Engineer: The target is a DUF1876 domain-containing protein from Amycolatopsis: MTGTEPTMTDKWTIDVSLQHEPYRVRAEALLRLEDGGEFVGVGIAEAGLRNGSTSQIGAYLAVTRALSDLTAELLETVASDVARSIEVDGLLATPSTN

The starting antibody Fv is: VH: EVQLVESGGGLVQPKGSLKLSCATSGFTFSDYDMHWVRQAPGKDLEWVARIRSKADGYATYYAASVKDRITISRDDSQSMLYLEMNSLRSEDTAMYYCVRDKINQSKPVFRFWGQGTTLTVSS VL: EIQMTQTTSSLSASLGDRVTISCRASQDIYDFLNWYQQQPDGAVKLLIYYASTLLSGVPSRFSGSGSGTDYSLTITNLEQEDIATYFCQQSDVLPLTFGGGTKLEIK

Where do they meet?

Analyst: The site spans target strands carrying Arg24, Arg26, Phe39, Val40, Val42, Ile44 and Glu46, and a helical face carrying Arg65, Ser68, Asp69, Ala72, Glu73 and Glu76. Antibody residues are marked VH or VL and numbered sequentially along each chain; the rest are the target's. All structures and outcomes here are model predictions, untested by experiment.

Engineer: The opening round is VL Y50D, in CDR-L2. The tyrosine rests on Val42 and Ile44, with a backbone hydrogen bond to Arg26. Is the swap predicted to make a worse binder?

Analyst: No, predicted binding is about the same. The aspartate forms salt bridges with Arg24 and Arg26, perhaps offsetting the lost packing. The tyrosine stays.

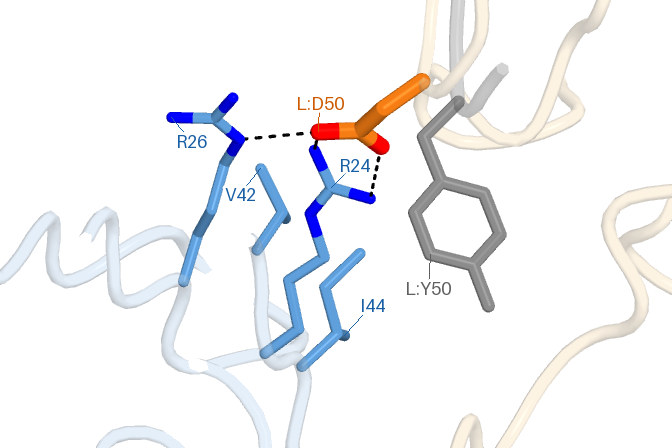
VL Y50D near Arg24, Arg26, Val42 and Ile44, with the old side chain gray, the new orange and target residues blue. In every panel, a dashed line is a polar contact in that particular model; the description keeps to bonds found in a majority of the models.

Engineer: In the same loop, VL Ser56 touches Phe39 and hydrogen-bonds to the Val40 backbone. How does S56N alter recognition?

Analyst: Predicted recognition improves, making this the best design so far. Asparagine keeps both contacts and adds a hydrogen bond to Glu73, so its longer reach probably helps by linking strand and helix.

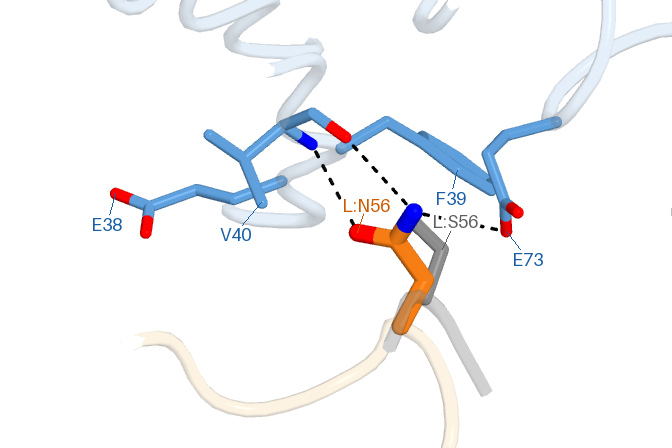
VL S56N near Phe39, Val40 and Glu73.

Engineer: Is weaker binding expected from VL N56W, replacing that link between Val40 and Glu73?

Analyst: Yes, weaker binding is predicted. Tryptophan lies against Phe39 and Thr77 and bonds to the Glu38 backbone, but loses both of asparagine's hydrogen bonds. Bulk seems a poor substitute, so asparagine stays.

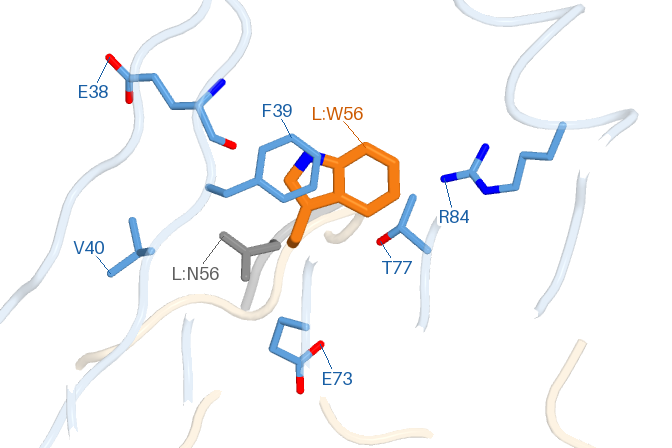
VL N56W near Glu38, Phe39, Val40, Glu73 and Thr77.

Engineer: VL Asp31, in CDR-L1, forms a salt bridge with Arg24. Is D31K worth keeping?

Analyst: Not especially; predicted binding barely changes. The pose shifts and lysine pairs with Glu28, apparently trading one salt bridge for another.

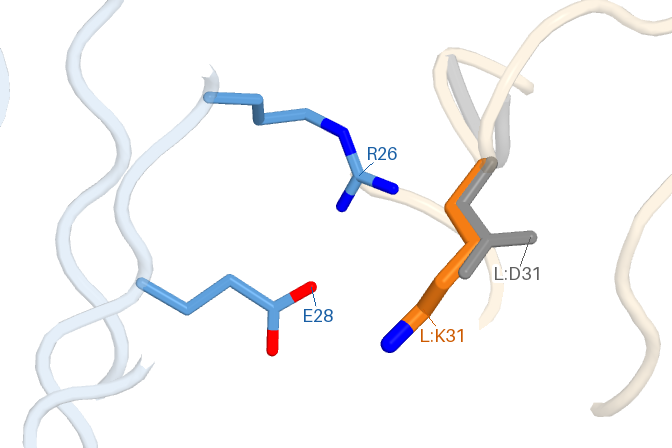
VL D31K near Arg26 and Glu28, with the old binder overlaid on the new pose.

Engineer: In CDR-H3, VH Phe112 leans on Glu76. Does F112I weaken or strengthen the modelled grip?

Analyst: Neither, in the model. Isoleucine finds no lasting target contact, suggesting that the ring contributes little. The swap is not kept.

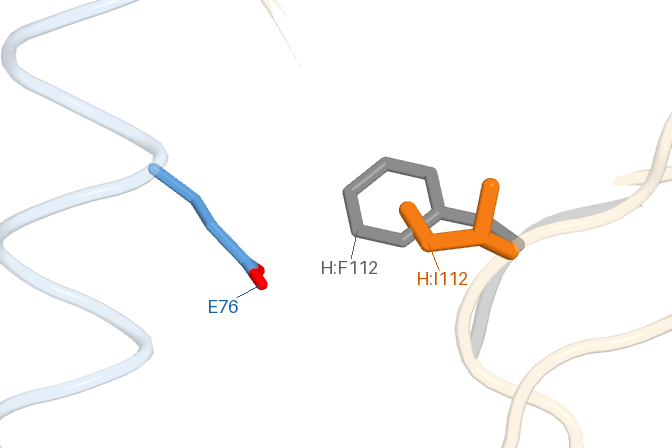
VH F112I near Glu76.

Engineer: Its neighbour, VH Arg111, pairs with Glu73 and Glu76. What is the expected outcome of R111K?

Analyst: Likely comparable to the best design so far, which stands. Lysine keeps both salt bridges and lies against Glu73, so either positive side chain seems to serve.

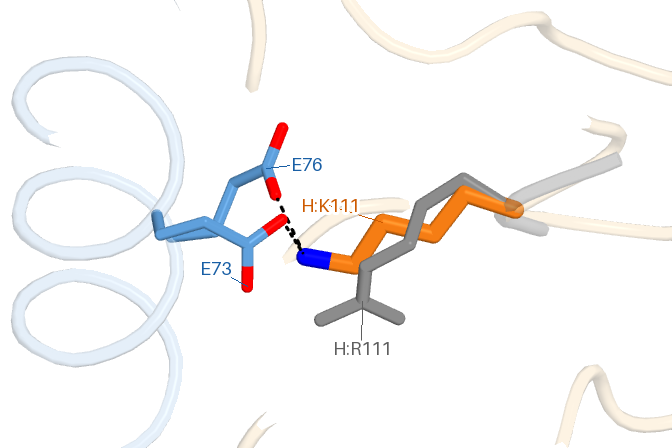
VH R111K near Glu73 and Glu76.

Engineer: VH Ile103, also in CDR-H3, sits against Asp69 and Ala72. Is the binder expected to be worse after I103T?

Analyst: Yes, it is predicted to bind worse, so isoleucine stays. Threonine touches only Asp69, and VH Asn104 and VL Asn56 lose their hydrogen bonds. The larger hydrophobic side chain may seat the loop on the helix.

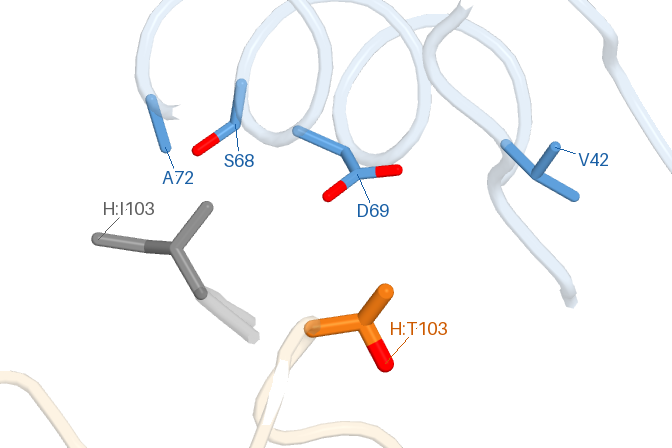
VH I103T near Ser68, Asp69 and Ala72.

Engineer: VL Phe32, in CDR-L1, rests on Arg24 and Ile44. What does F32Y do to recognition?

Analyst: It improves in the prediction, and this becomes the best design so far. The ring keeps its packing while the added hydroxyl allows hydrogen bonds to Arg24 and Glu46, a likely source of the gain.

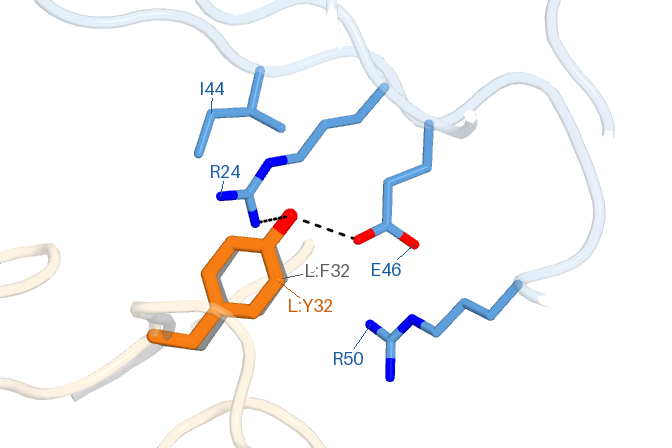
VL F32Y near Arg24, Ile44 and Glu46.

Engineer: Next is VH N104K + VL L54Y. The asparagine hydrogen-bonds to Ser68, and the leucine grazes Val40. Is weaker binding predicted?

Analyst: Yes, weaker binding is expected, and neither is kept. Lysine loses Ser68 and only brushes Arg65, while tyrosine still just grazes Val40. VL Asn56 also loses its bonds to Val40 and Glu73. The lost hydrogen bonds may explain it, but neither swap can be singled out.

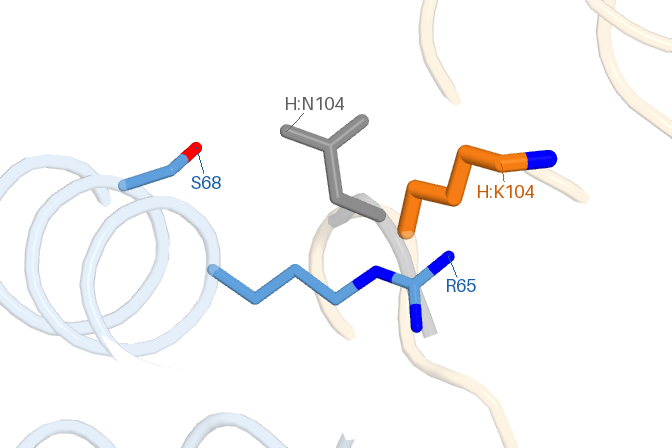
VH N104K near Arg65 and Ser68.

Engineer: VL Thr53, in CDR-L2, hydrogen-bonds to Arg26. Is T53D worth adopting?

Analyst: Not particularly; computed binding hardly moves. Aspartate makes a salt bridge with Arg26 but sits near the negative Glu28, and VL Tyr32 loses packing. These effects may cancel.

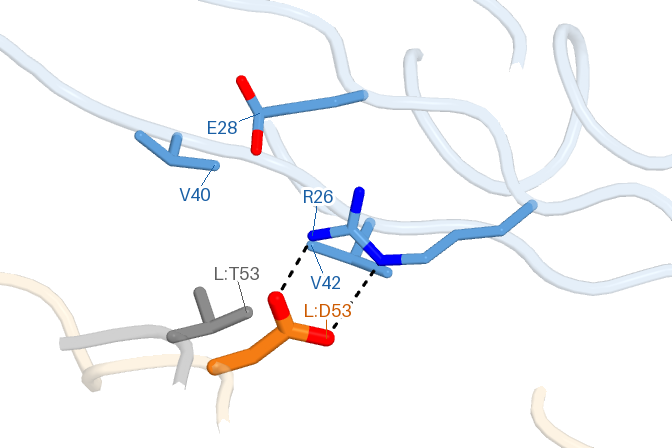
VL T53D near Arg26 and Glu28.

Engineer: VH Lys102, in CDR-H3, pairs with Asp69 and Glu73, and framework VL Tyr49 touches Val42. Does VH K102R + VL Y49L tighten or loosen the modelled grip?

Analyst: The predicted grip loosens, so both are dropped. Arginine keeps both salt bridges and leucine still touches Val42. The contacts offer no clear explanation, nor a way to divide the blame.

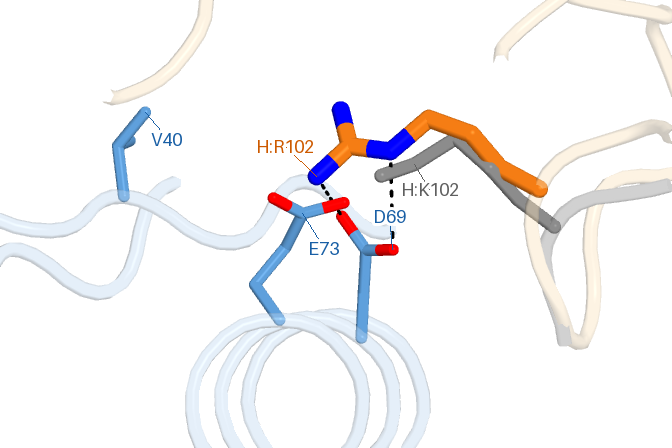
VH K102R near Asp69 and Glu73.

Engineer: VL Tyr32 bonds to Arg24 and Glu46 and lies on Arg24 and Ile44. What is expected of Y32S?

Analyst: Predicted binding is impaired, so tyrosine stays. Serine scarcely reaches Arg24. A hydroxyl apparently needs the ring to position it and supply packing.

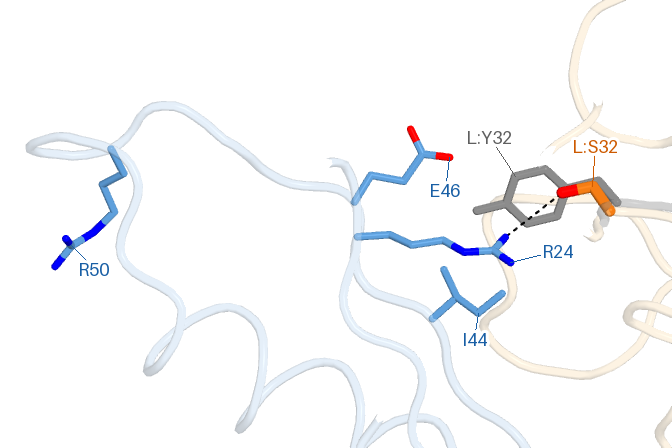
VL Y32S near Arg24, Ile44 and Glu46.

Engineer: VH F112V + VL N56D replaces the ring on Glu76 and the amide contacting Phe39, Val40 and Glu73. Is this expected to be a worse binder?

Analyst: Yes, by prediction, and the pair is discarded. Valine makes no stable contact. Aspartate keeps Phe39 and Val40 but faces Glu73 with a like charge. Since VH F112I made little difference, repulsion is the likelier cause, though this round does not isolate it.

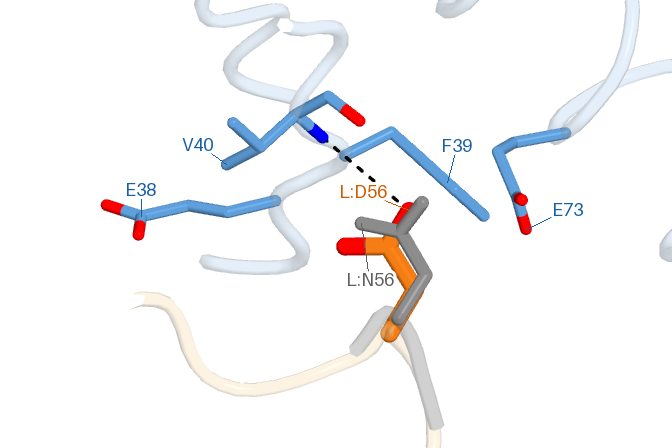
VL N56D near Phe39, Val40 and Glu73.

Engineer: How does VL T53A, removing the hydroxyl that bonds to Arg26, affect recognition?

Analyst: Predicted recognition is essentially unchanged, and threonine stays. Alanine only skims Arg26 and Val42, while the VL Tyr50 backbone picks up a bond to Arg26. Threonine's bond looks dispensable.

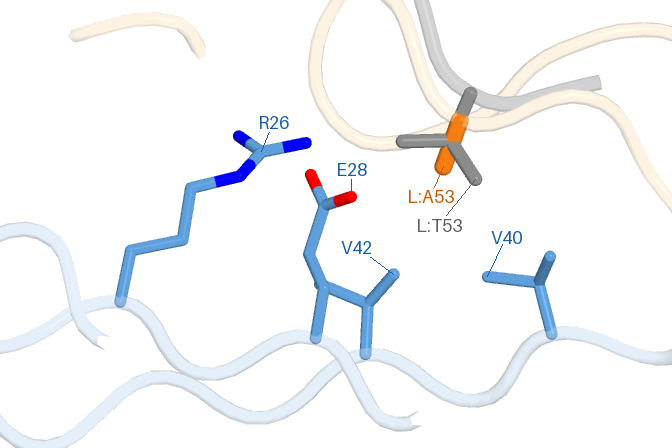
VL T53A near Arg26 and Val42.

Engineer: Now VH S106D + R111K, both in CDR-H3. The serine has no settled contact, and the arginine currently pairs with Glu73. Is weaker binding expected?

Analyst: No, better binding is predicted, and both enter the best design so far. Aspartate gains a salt bridge to Arg65, while lysine pairs with Glu73 and Glu76. VH R111K alone made little difference earlier, which points to the aspartate, although it is never tried alone.

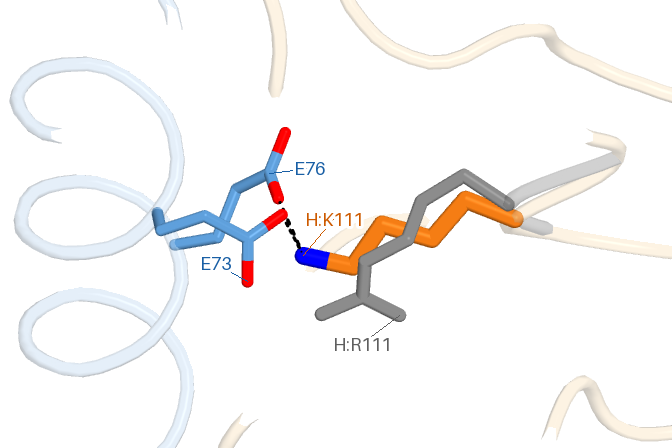
VH R111K near Glu73 and Glu76.

Engineer: VH N104L replaces the asparagine bonded to Ser68. Is it worth keeping?

Analyst: No, predicted binding declines. Leucine bonds to Arg65 through its backbone, but its side chain cannot hydrogen-bond to Ser68, and VL Asp31 loses its salt bridge to Arg24. As the lysine variant also loses Ser68, that bond probably matters.

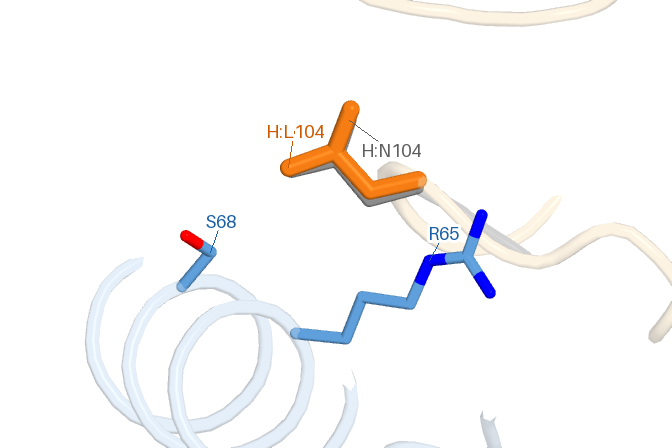
VH N104L near Arg65 and Ser68.

Engineer: Which design is best overall?

Analyst: The one carrying VL S56N + F32Y and VH S106D + R111K. It is predicted to bind far better than the start, with a confidently modelled interface: VH: EVQLVESGGGLVQPKGSLKLSCATSGFTFSDYDMHWVRQAPGKDLEWVARIRSKADGYATYYAASVKDRITISRDDSQSMLYLEMNSLRSEDTAMYYCVRDKINQDKPVFKFWGQGTTLTVSS VL: EIQMTQTTSSLSASLGDRVTISCRASQDIYDYLNWYQQQPDGAVKLLIYYASTLLNGVPSRFSGSGSGTDYSLTITNLEQEDIATYFCQQSDVLPLTFGGGTKLEIK

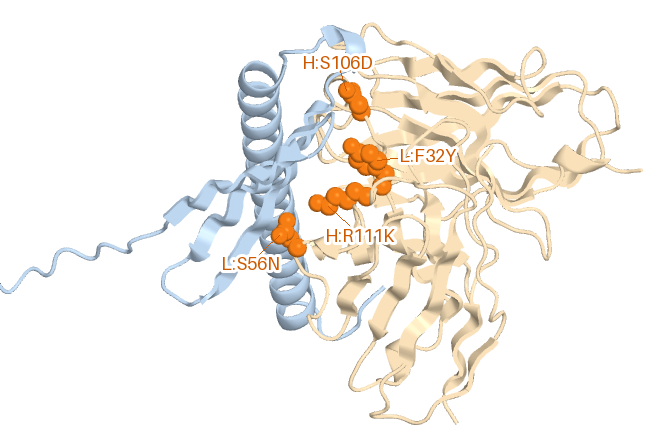
The final complex, target pale blue and binder pale orange, with changed side chains as orange spheres.

Engineer: What does this target want from a binder?

Analyst: On the helix, the predictions favor matched charges: positive side chains at VH 100, 102 and 111 facing Asp69, Glu73 and Glu76, and probably aspartate at VH 106 facing Arg65. They also favor hydrophobic isoleucine at VH 103 against Ala72, and asparagine at VH 104 for Ser68.

On the strands, they favor tyrosine at VL 32, covering Ile44 while bonding to Arg24 and Glu46, and a compact, neutral amide at VL 56 linking Val40 to Glu73. VL 31, 50 and 53 and VH 112 tolerate the single swaps tried, without gain.

They argue against shrinking VL 32 or VH 103, giving up the Ser68 bond, and placing a bulky ring or, probably, a negative charge at VL 56.